# Interface mutations in a nanobody designed against a winged helix-turn-helix protein

The target is a bacterial winged helix-turn-helix domain-containing protein, possibly represented here by a single domain. The site addressed by the binder, a 112-residue nanobody, combines a helical surface with an adjoining loop.

Target sequence: MSYAEFKSAIQHHLRKNRQGATWVELREALALPYDRACPEWTRRLEEEIGLVRRKGSGRALVWVLSSSSAAPSRAPQT

Starting nanobody sequence: EVQLVESGGGLVQAGGSLRLSCVASGITLADSANAWYRQPPGNERDWVATISRTLLLYADSVKGRFTVSRDNAKNTLYLQMNSLEPEDTATYYCWDVKARIWGQGTLVTVSS

Predicted complex (target, then binder):
Amino acid sequence: MSYAEFKSAIQHHLRKNRQGATWVELREALALPYDRACPEWTRRLEEEIGLVRRKGSGRALVWVLSSSSAAPSRAPQT
Amino acid sequence: EVQLVESGGGLVQAGGSLRLSCVASGITLADSANAWYRQPPGNERDWVATISRTLLLYADSVKGRFTVSRDNAKNTLYLQMNSLEPEDTATYYCWDVKARIWGQGTLVTVSS
């Protein structure tokens, strides 16, 4: 999978799932074989699409597309 | 025992078609997301297509030529490959993300 394909898939998924997703949830949604996200690609997403990885209720960071510095949302609300 | 078994590979001329199958046992494909990957000779395994209950994605290089599908009653993943090019020559693998397993692969050779 190219970075462009990965970026498009992640962005599309997180736009549909505004509450966010963990890496495991993203990996499962996209059928990716990687145990961990590539650090270089994760950094590029943070710069290019406003990806933020925040602590949620569990151990894993929650990936969200952020337009705000507010606390992470836990429910599907506007 | 959890297993994925690919079949349908072979030698085909450029412009031809092949249909690959991946039969699952010990897991239910419908409960997971599945993908086709391919490994060209001397190269790394690369993503081809993904299917789940809610998602169909294709690599840019195969869009419009390849179609991934599932038959949940047969617990089988398919890849219909049309307009094959020599660049499609690779070992094709199916992947189940929930079980985190690969099949053994099936070789596709496209001659010019």

All structures and binding effects are computed estimates that await experimental testing. Residues are numbered sequentially along each chain, not by an antibody scheme.

In the starting model, binder Tyr37 and Trp95 hydrogen-bond to the backbone of target Ala31 and, with binder Trp102, rest against target Pro33. Binder Thr50 hydrogen-bonds to the backbone of target Leu30, while framework residues Asp46, Trp47 and Asp60 meet the target around Met1 and Glu5. Each candidate is made from, and compared with, the best design so far, called the incumbent.

## 1. N34H and L57I

In a word, the prediction for N34H with L57I is worse. Binder His34 in CDR1 only grazes target Ala31, as asparagine does, and binder Ile57 in CDR2 stays as marginal to target Ala9 and Leu30 as leucine. The losses lie elsewhere: binder Ala33 stops packing against target Ala31, and binder Tyr37 loses its hydrogen bond there. The cost may therefore be indirect.

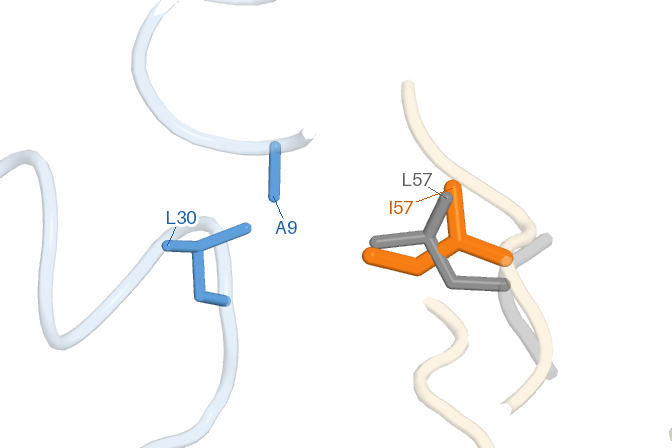
Binder mutation L57I beside target Ala9 and Leu30, with the old side chain gray, the new one orange and target residues blue. Dashes in these pictures mark polar contacts in a single prediction; the description keeps to bonds found in a majority of the models.

## 2. A33T and A59E

A33T with A59E is predicted to reduce affinity sharply compared with the incumbent. Beforehand, binder Ala33 sits against target Ala31 and binder Ala59 brushes target Glu5. The candidate cannot be placed reliably on the target. Crowding by the branched threonine and repulsion between the glutamates are both plausible causes.

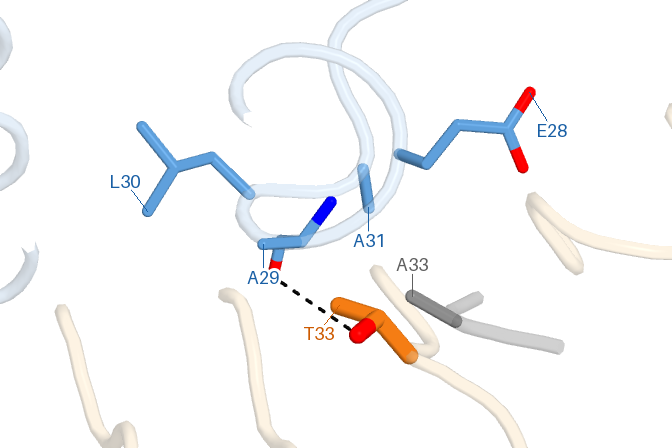
Binder mutation A33T with target Glu28, Ala29, Leu30 and Ala31.

## 3. T50P and L57V

Following T50P and L57V, computed affinity falls far below the incumbent's. Proline removes the hydroxyl and backbone NH of binder Thr50, which packs and hydrogen-bonds at target Leu30. Valine shortens binder Leu57, which has little contact to lose. No dependable bound arrangement emerges, so disruption at position 50 is only an inference.

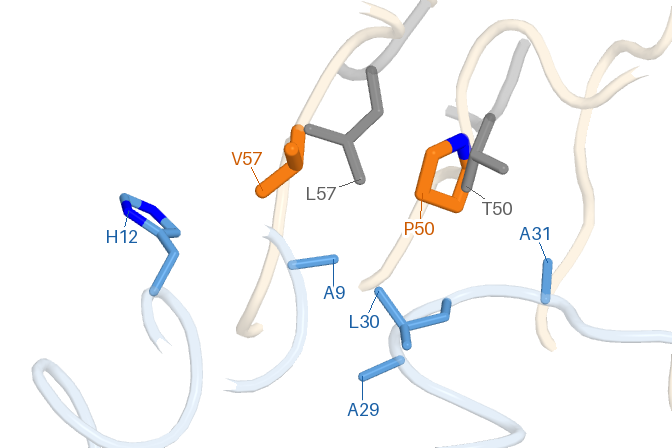
Binder mutations T50P and L57V with target Ala9, His12, Ala29, Leu30 and Ala31.

## 4. N34P and V97D

With N34P and V97D, the binder likely ranks far below the incumbent. Binder Val97 in CDR3 lies against target Glu28 and Ala31, so aspartate would bring a negative charge beside an acidic residue. Proline at the lightly contacting binder position 34 could also distort CDR1. The candidate's position on the target is too uncertain to separate these explanations.

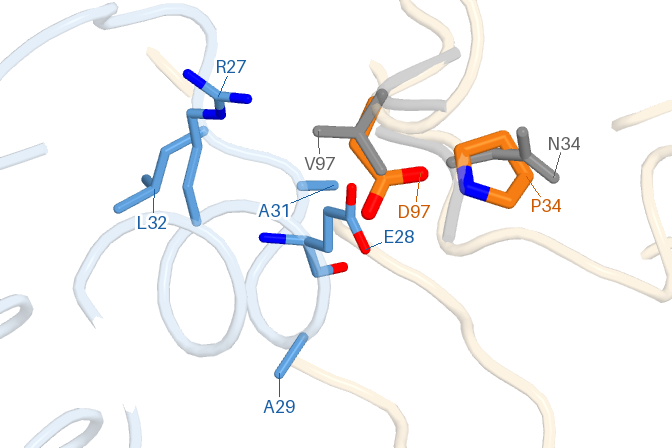
Binder mutations V97D and N34P, overlaid on the earlier design's pose, near target Arg27, Glu28 and Ala31.

## 5. T50N and L55F

T50N with L55F seems to hurt predicted binding severely, and no credible complex results. Asparagine is polar but may not reproduce the fit of binder Thr50 against target Leu30. Phenylalanine adds bulk where binder Leu55 just reaches target Ala29 and Leu30. Either change could be responsible.

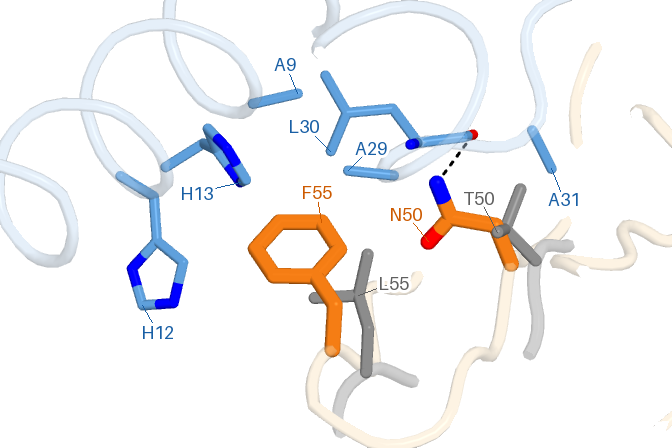
Binder mutations L55F and T50N near target His12, His13, Ala29 and Leu30.

## 6. A33P and L55E

Modelled binding after A33P and L55E is worse than the incumbent's. Binder Glu55 replaces leucine's faint contacts with a hydrogen bond to target His13 and a salt bridge to target Lys16. However, binder residue 33 shifts its packing from target Ala31 to Glu28, and binder Trp95 no longer packs against target Leu32. Disturbance at the target loop may outweigh the polar gains.

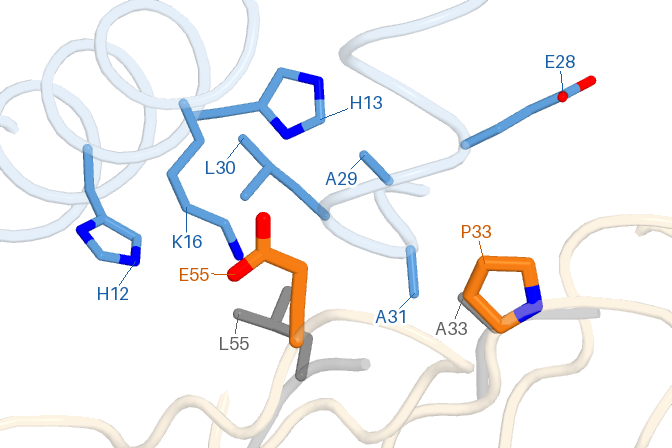
Binder mutations A33P and L55E near target His13, Lys16, Glu28 and Ala31.

## 7. S52G and T54D

For S52G with T54D, the one-word prediction is better. Neither binder Ser52 nor Thr54 holds a persistent target contact, and Gly52 has none either. Binder Asp54 comes just within reach of target Lys16. Charge attraction or added freedom in CDR2 may contribute, although so faint a contact does not explain the gain by itself. Both mutations are carried forward.

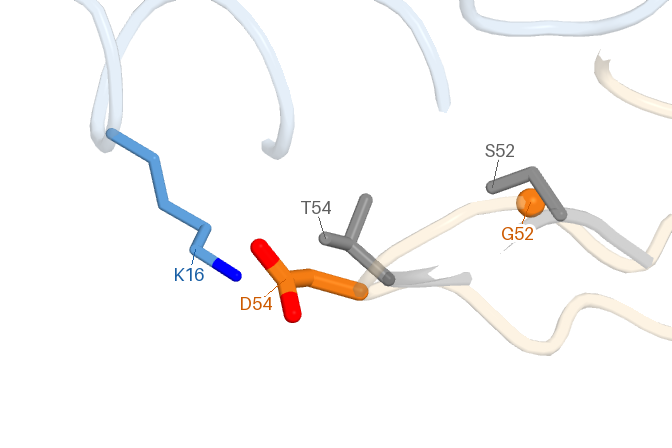
Binder mutations T54D and S52G with target Lys16.

## 8. L57W and R100M

L57W with R100M is predicted to lower affinity relative to the new incumbent. In that incumbent, binder Leu57 packs against target Ala9, and tryptophan retains this contact. Methionine removes the positive charge of binder Arg100 near target Arg27, but only skims Arg27 and Asp35. These contacts offer no clear reason for the decline.

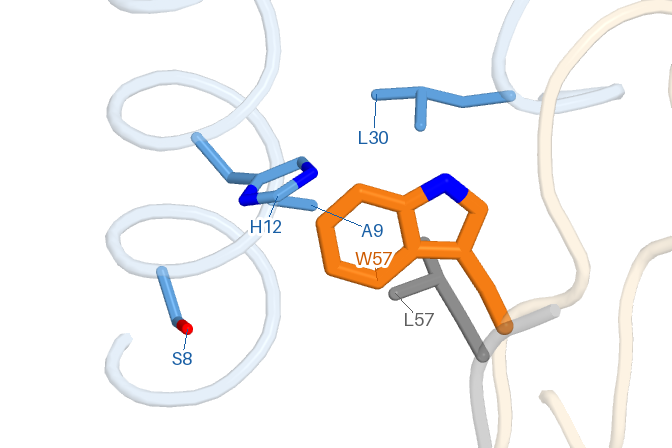
Binder mutation L57W with target Ser8, Ala9, His12 and Leu30.

## 9. T50D and R100E

After T50D and R100E, expected affinity drops steeply from the incumbent's, with no trustworthy docking. Binder Asp50 would put a carboxylate where threonine meets the nonpolar side chain and backbone of target Leu30, a poor setting for a charge. Binder Glu100 could attract target Arg27, unlike the arginine it replaces, but could also repel target Asp35.

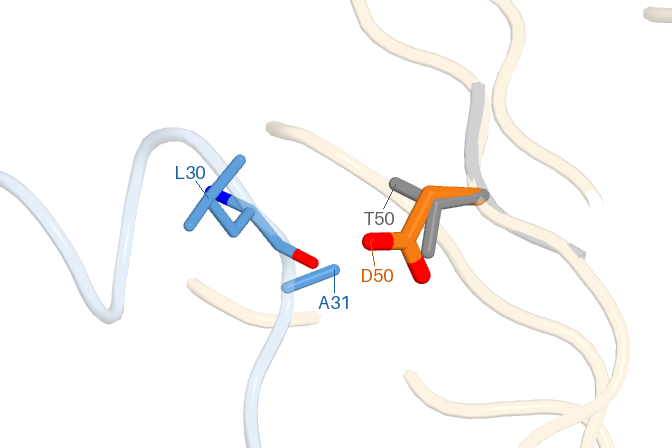
Binder mutation T50D, overlaid on the earlier design's pose, with target Leu30 and Ala31.

## 10. A35F and R100W

Carrying A35F and R100W, the candidate is expected to rank far beneath the incumbent. Binder Ala35 lightly touches target Ala31, and phenylalanine may not fit in that space. Tryptophan substitutes a rigid ring system for flexible binder Arg100 near target Arg27. The binding geometry is unresolved, so crowding remains a hypothesis.

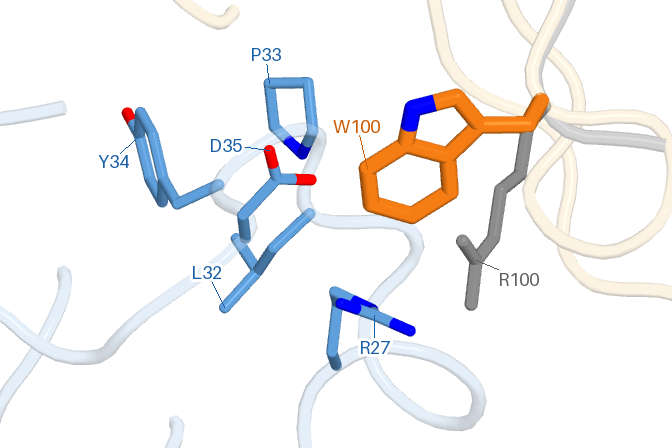
Binder mutation R100W, overlaid on the earlier design's pose, near target Arg27, Pro33 and Asp35.

## 11. A33G and D54E

A33G with D54E appears to harm computed binding. Without its methyl group, binder residue 33 goes from packing against target Ala31 to merely brushing Glu28 and Ala31. Binder Glu54 engages target Lys16 no more than aspartate does, and binder Leu55 loses its packing against target Leu30. A looser fit is a reasonable reading, though neither mutation is isolated.

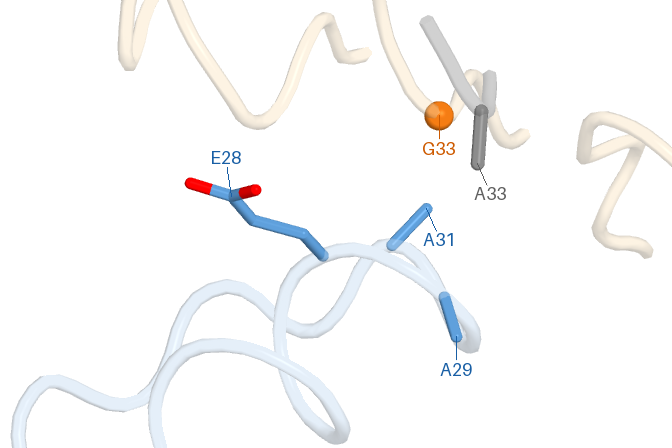
Binder mutation A33G with target Glu28, Ala29 and Ala31.

## 12. N34A and V97I

After N34A and V97I, predicted binding is much worse than the incumbent's. Binder residue 34 remains at the fringe of target Ala31. Binder Ile97 keeps valine's packing against target Glu28 and Ala31, but not against Arg27. These modest contact changes do not account for so large a decline.

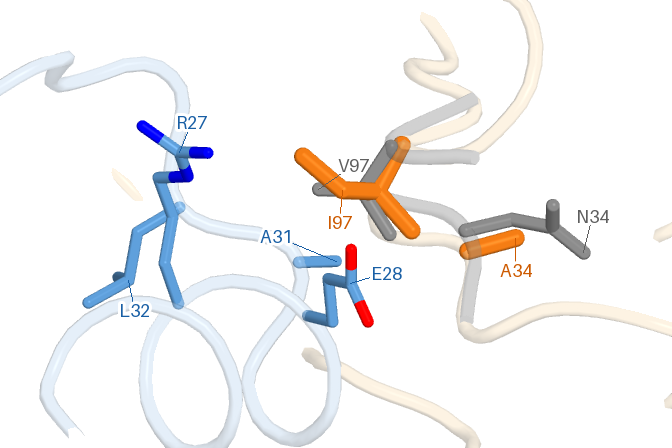
Binder mutations V97I and N34A with target Arg27, Glu28, Ala31 and Leu32.

## 13. A35L and T50W

In brief, the forecast for A35L with T50W is far worse. Both enlarge small binder residues facing the same stretch: Ala35 lies near target Ala31, and Thr50 hydrogen-bonds to the backbone of target Leu30. The model finds no convincing placement, possibly because the added bulk keeps this stretch from approaching the nanobody.

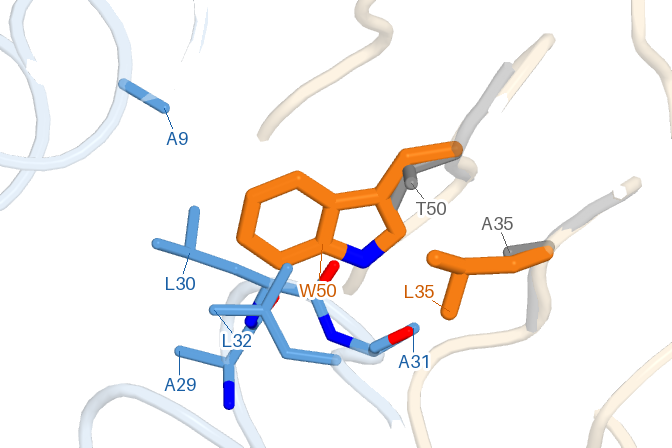
Binder mutations T50W and A35L, overlaid on the earlier design's pose, near target Leu30, Ala31 and Leu32.

## 14. R53V and L55G

R53V with L55G is predicted to enhance affinity over the incumbent. Binder Arg53 has no lasting target contact, whereas Val53 packs against target Ala29 and forms a backbone-to-backbone hydrogen bond with it. Binder Gly55 gives up leucine's packing against target Leu30, but binder Asp54 now hydrogen-bonds to target His13 and packs against His13 and Lys16.

Glycine may let CDR2 settle differently while valine supplies a compact nonpolar contact, although their contributions cannot be separated. Both mutations join the incumbent.

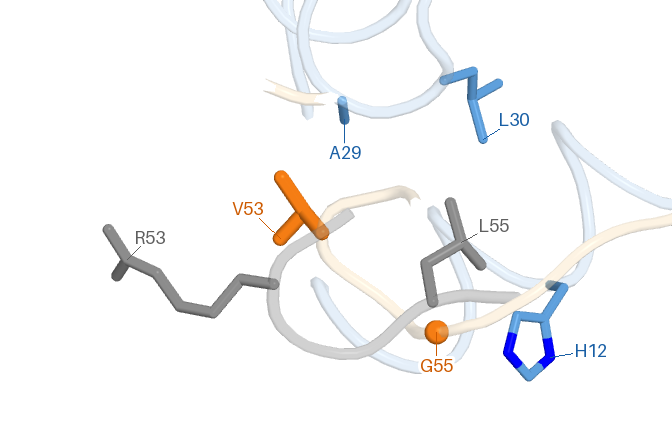
Binder mutations L55G and R53V with target His12, Ala29 and Leu30.

## 15. R100Y

Following R100Y, computed affinity stays at about the incumbent's level. Binder Arg100 forms a salt bridge with target Asp35 but sits near the like charge of target Arg27. Tyrosine instead hydrogen-bonds to Asp35 and the backbone of target Pro33, while binder Asp54 loses its packing against target Lys16. Gains and losses apparently balance, and the incumbent keeps Arg100.

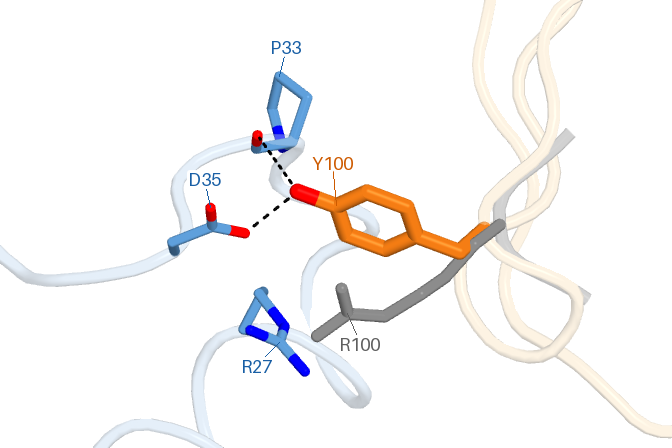
Binder mutation R100Y with target Arg27, Pro33 and Asp35.

## 16. A35H and V97W

With A35H and V97W, the binder is predicted to rank far behind the incumbent. Histidine adds a ring where binder Ala35 borders target Ala31, and tryptophan greatly enlarges binder Val97, already against target Arg27, Glu28 and Ala31. Steric interference is plausible, but there is no reliable complex in which to check it.

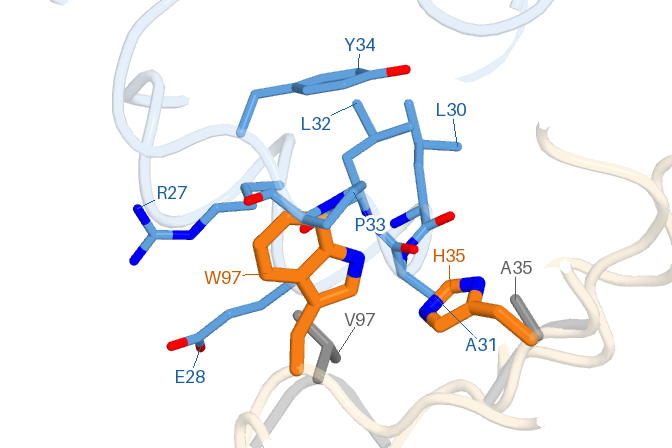
Binder mutations V97W and A35H, overlaid on the earlier design's pose, near target Arg27, Glu28 and Ala31.

## 17. V97S

V97S seems to help predicted binding. Binder Ser97 loses valine's packing against target Arg27, keeps that against Glu28 and Ala31, and adds a hydrogen bond to the Glu28 backbone. Binder Arg100 gains a hydrogen bond to the backbone of target Pro33, while binder Thr50 stops packing against target Leu30. This lone mutation suggests that a small, neutral hydrogen-bonding side chain suits the position, and it is retained.

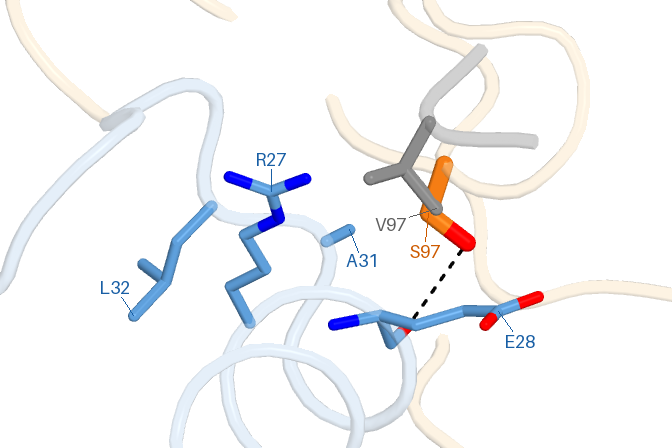
Binder mutation V97S with target Arg27, Glu28, Ala31 and Leu32.

## The final design and what the predictions favor

Candidate 17 is the best design overall, combining S52G, R53V, T54D, L55G and V97S. It is predicted to bind far better than the starting nanobody, and its interface is modelled with confidence.

Final sequence: EVQLVESGGGLVQAGGSLRLSCVASGITLADSANAWYRQPPGNERDWVATIGVDGLLYADSVKGRFTVSRDNAKNTLYLQMNSLEPEDTATYYCWDSKARIWGQGTLVTVSS

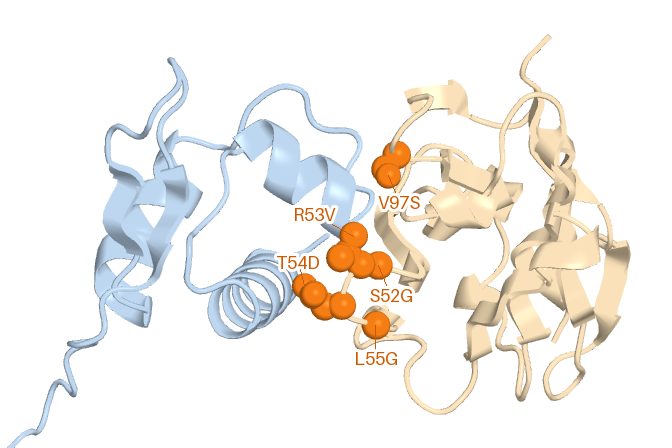
The whole final complex, with the target pale blue, the binder pale orange and side chains that differ from the start as orange spheres.

The predictions favor a binder that fits closely around target Glu28 to Pro33 and hydrogen-bonds to its backbone. Aromatic binder residues Tyr37, Trp95 and Trp102 hold the region around target Ala31 and Pro33, while binder Asp46, Trp47 and Asp60 meet the target's N-terminal end. These positions are never varied, so their importance is inferred from contacts.

Beside this core, the predictions favor small binder side chains: alanine at 33 and 35, and serine at 97. In CDR2 they favor compact, nonpolar Val53 against target Ala29 and acidic Asp54 toward target His13, Lys16 and Asn17, flanked by glycines. At binder position 100, arginine and tyrosine both engage target Asp35 and perform comparably.

The predictions argue against bulk at binder position 35, large or acidic residues at 97, and replacing Ala33, Asn34 or Thr50, although Thr50 is no longer a main contact in the final model. All of these cautions come from paired mutations, so they mark risky changes without establishing the cost of each.